Client: The target is UPF0223 protein UAS_00850 from Enterococcus, or possibly one domain of it: MQEYQYPLDLDWSTSEMVVVMKMWEVLEAANEEGVQVADFLQAYQKFKEVVPAIGEERRLGREFEKSSGYSLYHTVKAVKEQGTGRFKMGGETKKGRKK

The site is a loop near its N-terminus and the helix that follows. My starting nanobody is: QVQLVESGGGLVQAGGSLRLSCAVSGRTSSILLMGWFRQAPGKEREFVATIFVSYHTTLYADSVKGRFTISRDTAKNMVFLQMNSLKIEDTALYYCAVLKGASERPVTGFRMYDYWGQGTQVTVSS

Structure prediction before any mutation:
Amino acid sequence: MQEYQYPLDLDWSTSEMVVVMKMWEVLEAANEEGVQVADFLQAYQKFKEVVPAIGEERRLGREFEKSSGYSLYHTVKAVKEQGTGRFKMGGETKKGRKK
Amino acid sequence: QVQLVESGGGLVQAGGSLRLSCAVSGRTSSILLMGWFRQAPGKEREFVATIFVSYHTTLYADSVKGRFTISRDTAKNMVFLQMNSLKIEDTALYYCAVLKGASERPVTGFRMYDYWGQGTQVTVSS
């Protein structure tokens, strides 16, 4: 059972919520046990279909980071820079609370 | 075909607590959401809380956030609503509901849920 709640918008359909929850799940994996880059980017592309506006993506990402400690922005950036293979976010870059 | 049976309703003083239970039976494969709605006299059913079965993610109506907790007992096929800090405006007939399969429907729309229980009355007195 997770300690925090996934950010979701009640205006979304149930299908849209499932897509967004998958984004949060792969974001957790990227910051914890690791994730295949292809799986992360696929989830991110589908997430962008639900949340196309960058302002909303940033707001949701900050909301998730506030409760989880994991940054959507920095993780997406790092996964894209790696490009292939299995990715795991380094603890030194994004581990812990933002001040 | 899914059957839902609510229990645990009753009379409680404002500020008090009550725990509702919903036993779920029948063909329970592919259930996406289990949740609670409520209906006060003269009003439509309103969304209270839901849990995504596979993700254990919970959603709450703003009016109950911080006071109500939805949870699940997978082994017993049960869903619960722990209601704390009850207010007179929480008085309503509480329904358990199930949605099977993902759809383009909003989680808060009562017309979209496939299966419903009979309801259990919660009455909050001052």

How should I read the results?

Consultant: Every structure and binding effect here comes from computation, not experiment. Numbering runs sequentially along each chain, without an antibody scheme. Mutations are always in the nanobody, and each mutant is built on and compared with the incumbent, the best design so far.

Client: What about L59W with L99F? Leu59 in CDR2 rests on the target's Leu8, Leu10 and Met17, and Leu99 in CDR3 on its Thr14.

Consultant: The pair is predicted to destabilize the complex greatly. No reliable pose emerges. Aromatic rings may crowd spaces that suit leucine, though either mutation could be responsible.

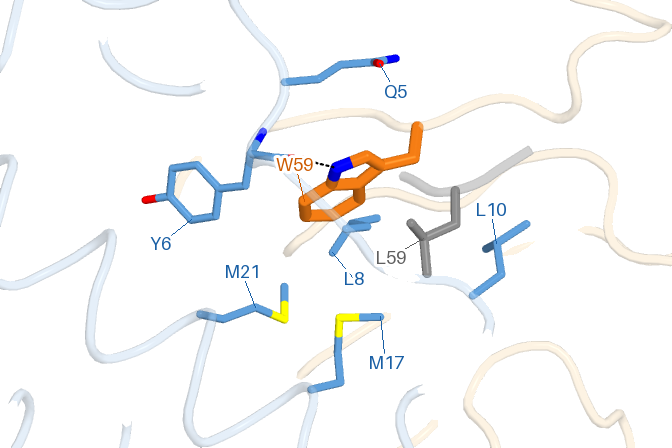
L59W near Leu8, Leu10 and Met17, with the old side chain gray, the new one orange and target residues blue. Each close-up shows one of several predicted models, with close polar atoms joined by dashes; some don't hold up in repeat predictions, and the text doesn't count them.

Client: And Y55N, T57H and R105K? In CDR2, Tyr55 contacts the target's Met21 and Glu25, and Thr57 its Tyr6 and Met21. Arg105 in CDR3 hydrogen-bonds to the target's Thr14, backbone to backbone.

Consultant: The modelled interaction gets weaker. The binding geometry is uncertain, so lost aromatic packing at 55 is only one possible cause.

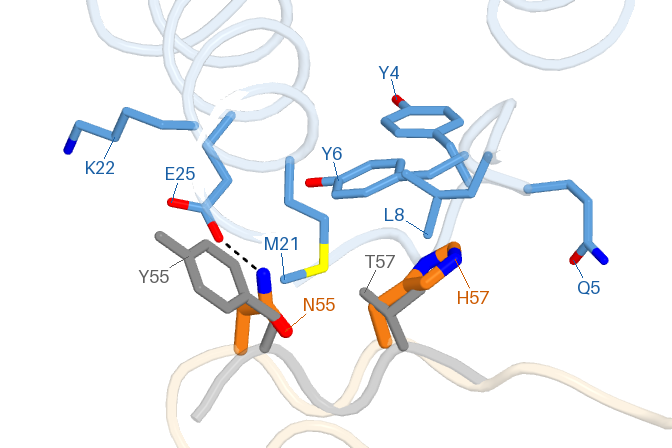
T57H and Y55N near the target's Tyr6, Met21 and Glu25.

Client: What do A102P, S103T and M112I do in CDR3? Ala102 grazes the target's Thr14 and Ser15, Ser103 hydrogen-bonds to both, and Met112 has no consistent contact.

Consultant: They are predicted to be highly beneficial, and this mutant becomes the incumbent. Pro102 packs against the target's Ser15 and Val18, Thr103 keeps the hydrogen bonds, and Ile112 brushes Thr14, although the nanobody's Thr108 leaves Leu10. Proline and branched threonine may steady the loop, but the credit cannot be divided.

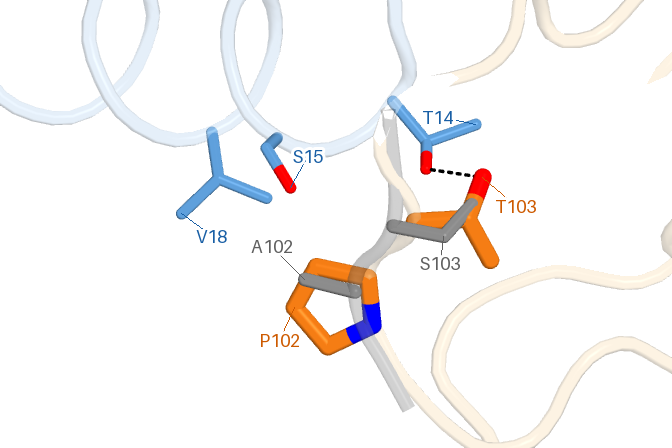
S103T and A102P beside the target's Thr14, Ser15 and Val18.

Client: How about Y55W? Tyr55 now lies against the target's Tyr6, Met21 and Glu25.

Consultant: It is predicted to stabilize the complex and is carried forward. Trp55 keeps those contacts, adds the target's Val18 and Lys22, and hydrogen-bonds to Glu25. The broader indole probably covers more of the helix while offering an NH donor.

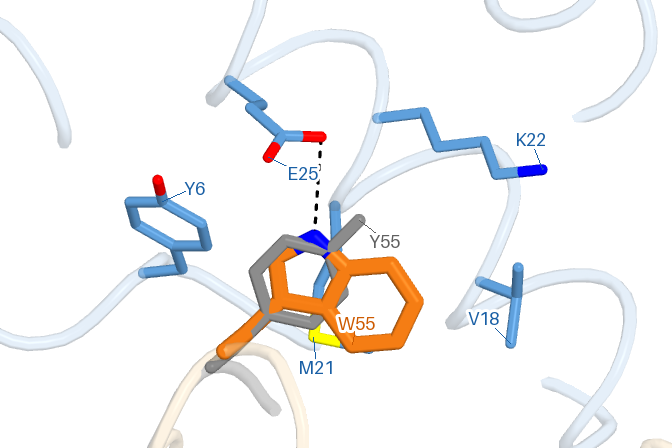
Y55W with the target's Tyr6, Val18, Met21, Lys22 and Glu25.

Client: Suppose we combine T57F and R105N. Thr57 now touches the target's Leu8, and Arg105 has its backbone bond to Thr14.

Consultant: That is computed to be very unfavorable. Asn105 preserves the bond, and Phe57 moves onto the target's Tyr6 and Met21. However, the nanobody's Phe52 loses Leu8, Thr58 its backbone bond to Gln5, and Leu99 its contact with Thr14. The ring may displace its neighbors.

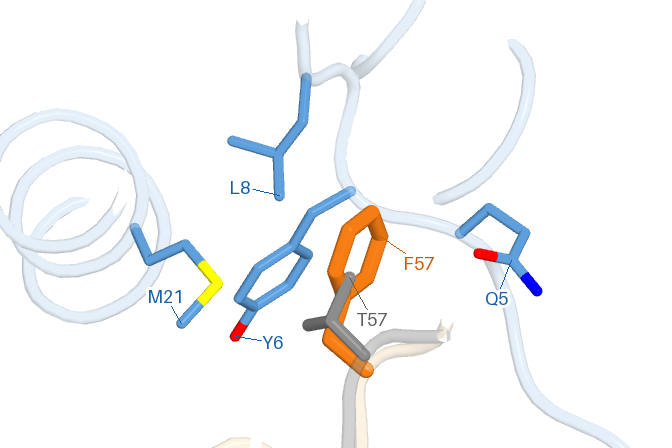
T57F among the target's Gln5, Tyr6, Leu8 and Met21.

Client: And P106I? Pro106 in CDR3 only skims the target's Leu10, Trp12, Ser13 and Thr14.

Consultant: The prediction is deleterious. Ile106 skims the same residues plus Asp11, while the nanobody's Leu99 slips off Thr14. Proline's constrained backbone may matter more than its contacts.

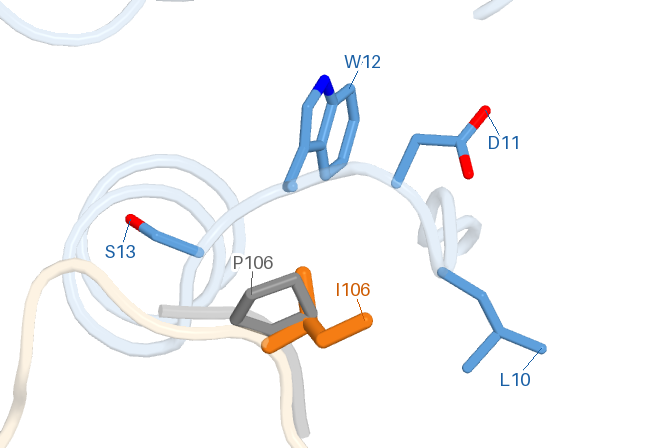
P106I beside the target's Leu10, Asp11, Trp12 and Ser13.

Client: What of E104Q with I112V? Glu104 in CDR3 hydrogen-bonds to the target's Ser15, and Ile112 lightly touches Thr14.

Consultant: Together they weaken the modelled interaction. Gln104 retains the bond, while Val112 has no lasting target contact. The lost charge or the smaller side chain could be the cause.

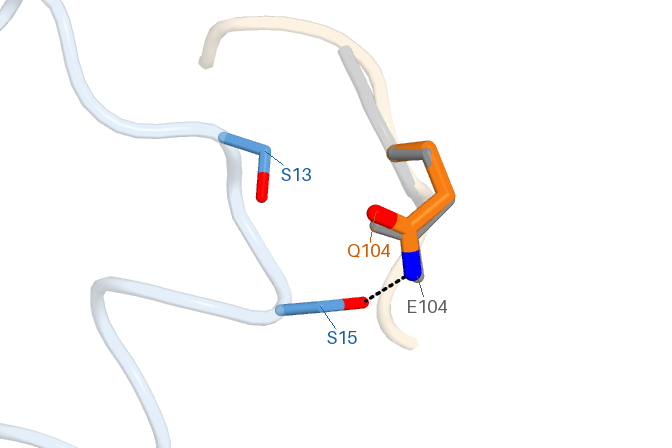
E104Q near the target's Ser13 and Ser15.

Client: How does V107P fare? Val107 in CDR3 sits against the target's Met17.

Consultant: It is predicted to be neutral, so the incumbent stays. Pro107 contacts both Thr14 and Met17. One compact nonpolar residue seems to serve as well as the other.

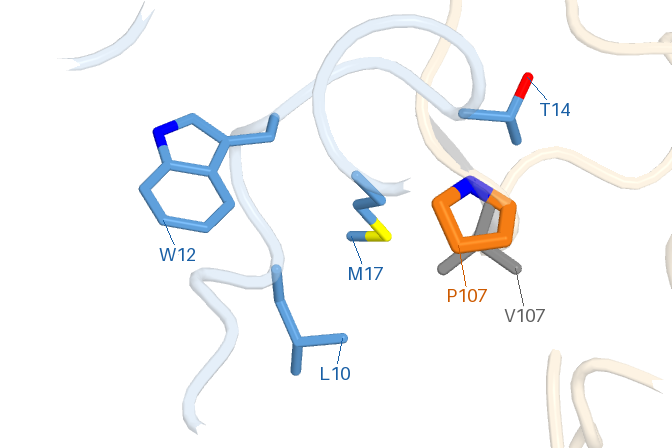
V107P near the target's Thr14 and Met17.

Client: And L33Q with R105H? Leu33 in CDR1 just reaches the target's Thr14, to which Arg105 makes its backbone bond.

Consultant: A large destabilization of the complex is predicted. There is no trustworthy pose to explain it. Leu33 might support the binding loops, or Arg105 might contribute beyond its backbone.

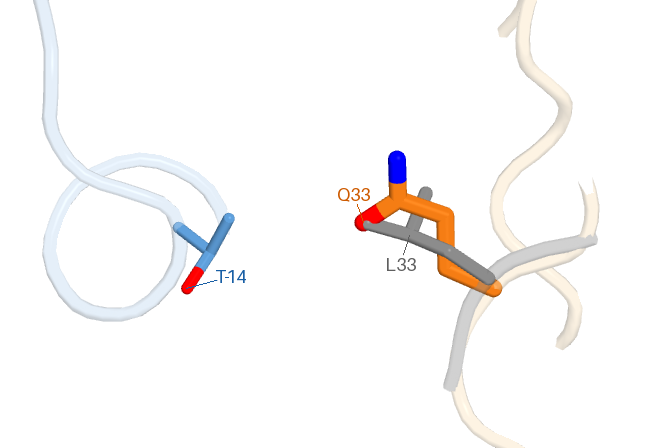
L33Q near the target's Thr14, with the mutant laid onto the incumbent's pose.

Client: What if E104D shortens the side chain that hydrogen-bonds to the target's Ser15?

Consultant: The modelled interaction is essentially unchanged, and Glu104 stays. Asp104 only grazes the target's Ser13 and Ser15, so that hydrogen bond appears dispensable.

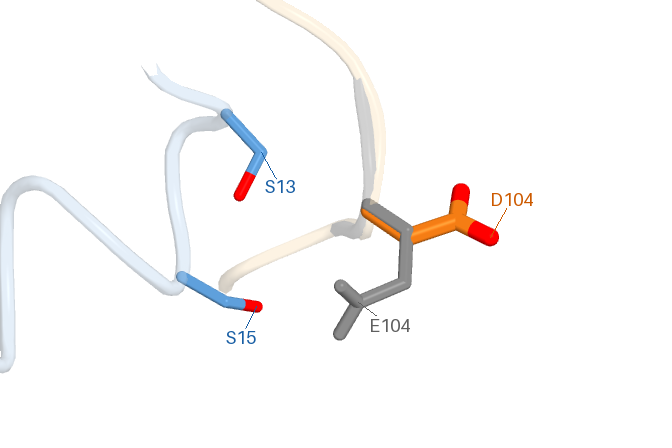
E104D near the target's Ser13 and Ser15.

Client: What about T57F with V107Y? Thr57 meets the target's Leu8, and Val107 its Met17.

Consultant: This mutant is computed to be unfavorable. Phe57 contacts the target's Tyr6, Leu8 and Met21, and Tyr107 its Leu10 and Met17. Yet the nanobody's Phe52 and Leu59 both lose Leu8, and Thr58 again loses its backbone bond to Gln5. The recurring losses suggest Phe57 crowds CDR2, though it never appears alone.

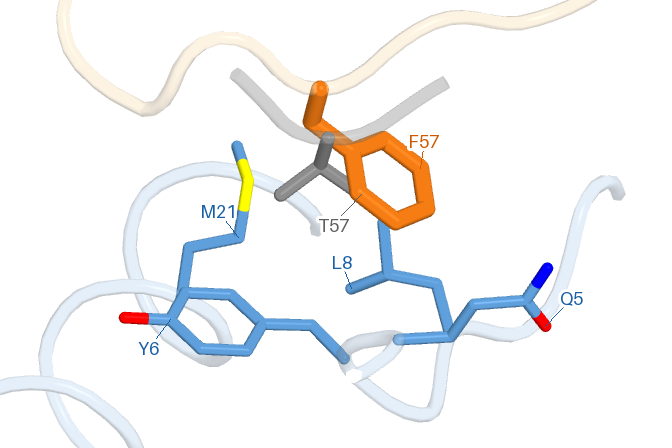
T57F with the target's Gln5, Tyr6, Leu8 and Met21.

Client: And F52L? Phe52 in CDR2 packs against the target's Leu8, Met17 and Met21.

Consultant: By itself, it is predicted to be severely deleterious. Leu52 makes only glancing contact with those three, while the nanobody's Trp55 loses Tyr6 and Thr57 loses Leu8. The ring probably fills this hydrophobic patch and positions its neighbors.

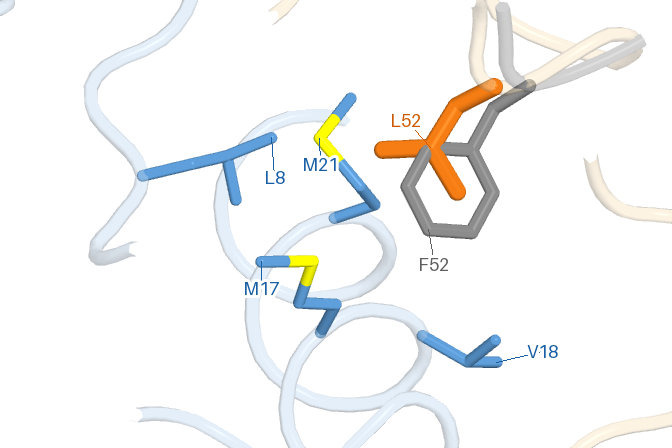
F52L facing the target's Leu8, Met17 and Met21.

Client: How about L33I, L59Y and L99P? Leu33 brushes the target's Thr14, Leu99 packs on it, and Leu59 covers Leu8, Leu10 and Met17.

Consultant: The modelled interaction gets much weaker. No dependable pose remains. Tyrosine could crowd the patch or proline distort CDR3, but neither is isolated.

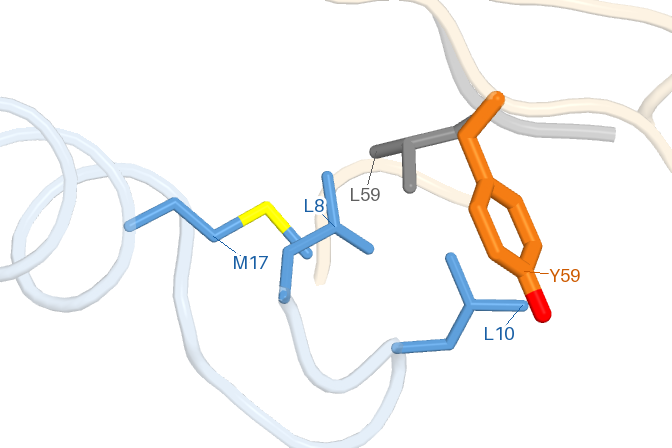
L59Y near the target's Leu8, Leu10 and Met17.

Client: And T58S, L59I and L99W? Thr58 in CDR2 has a backbone hydrogen bond to the target's Gln5, Leu59 covers Leu8, Leu10 and Met17, and Leu99 meets Thr14.

Consultant: These are computed to be strongly unfavorable. The pose is again unresolved. Leucine's shape may matter at 59 or 99, but those positions always change together.

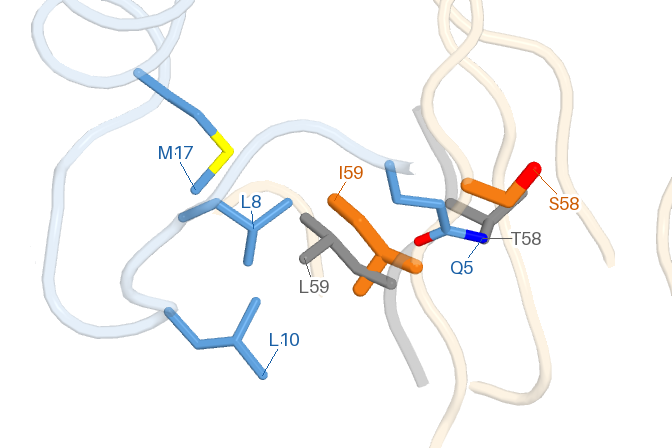
L59I and T58S near the target's Gln5, Leu8, Leu10 and Met17.

Client: What does W55H do? Trp55 spans the target's Tyr6, Val18, Met21, Lys22 and Glu25, hydrogen-bonding to Glu25.

Consultant: Its predicted effect is neutral, so Trp55 stays. His55 shifts to the target's Glu3, Tyr4 and Tyr6, bonding to Tyr4's backbone. The nanobody's His56 gains a hydrogen bond to Glu3, and Thr57 packs on Tyr6 and bonds to its backbone. These contacts plausibly offset those lost on the helix.

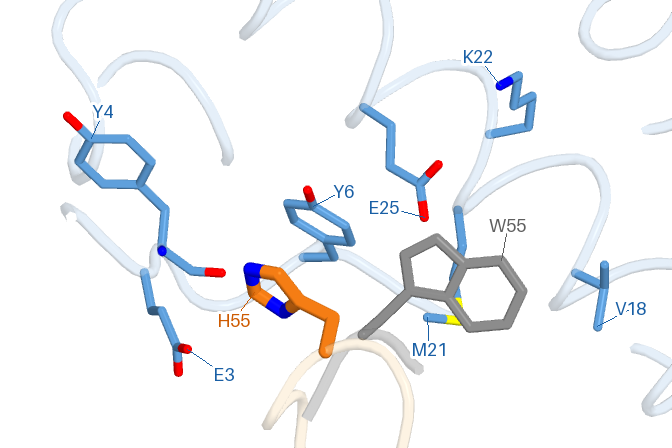
W55H with the target's Glu3, Tyr4, Tyr6, Met21 and Glu25.

Client: And V107P with F110P? Val107 touches the target's Met17, while Phe110, also in CDR3, has no stable contact.

Consultant: The combination is predicted to be beneficial and becomes the incumbent. Pro107 contacts the target's Thr14 and Met17, and the nanobody's Pro106 now packs on Trp12. Pro110 makes no steady contact. Since V107P alone is computed as neutral, F110P seems to make the difference, perhaps by shaping the loop together with Pro107.

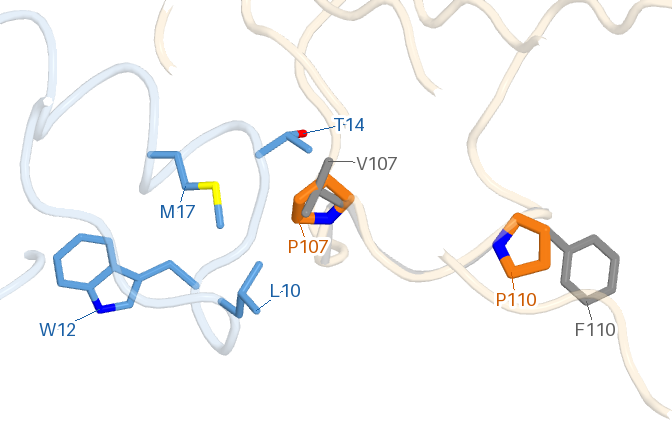
V107P and F110P, with the target's Leu10, Trp12, Thr14 and Met17.

Client: Which design comes out best overall?

Consultant: That one, carrying Y55W, A102P, S103T, V107P, F110P and M112I. Its modelled interaction is far stronger than the starting design's, with a confidently predicted interface: QVQLVESGGGLVQAGGSLRLSCAVSGRTSSILLMGWFRQAPGKEREFVATIFVSWHTTLYADSVKGRFTISRDTAKNMVFLQMNSLKIEDTALYYCAVLKGPTERPPTGPRIYDYWGQGTQVTVSS

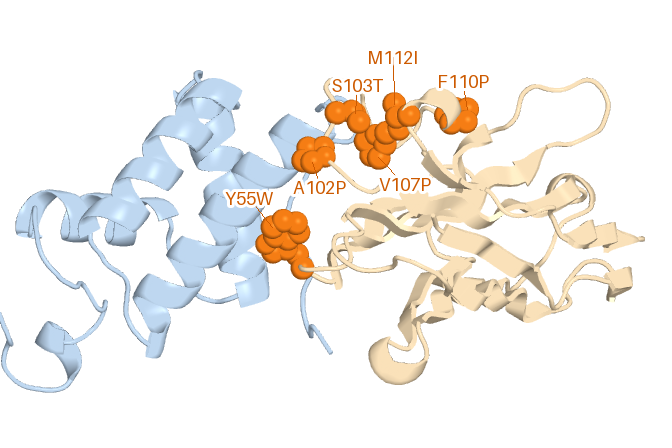
The final complex, with the target pale blue, the nanobody pale orange and side chains that differ from the start as orange spheres.

Client: So what does this target want from a binder?

Consultant: The predictions favor well-fitted hydrophobic cover over its Leu8, Leu10, Met17 and Met21, supplied by the nanobody's Phe52 and Leu59. Position 55 suits tryptophan along the helix, though histidine does about as well through different contacts. A small residue at 57 appears to leave room for Thr58 to bond to the target's Gln5.

Around the target's Thr14 and Ser15, they favor hydrogen bonds from Thr103 and the Arg105 backbone, packing from Leu99, and a CDR3 with prolines at 102, 106, 107 and 110. Either acidic residue serves at 104.

They argue against shrinking Phe52 to leucine or swapping Pro106 for isoleucine. Less certainly, because the evidence comes from combinations, they disfavor a bulky ring at 57 and replacing Leu33, Leu59, Leu99 or Arg105. Extra contacts seem to help little when they displace existing ones.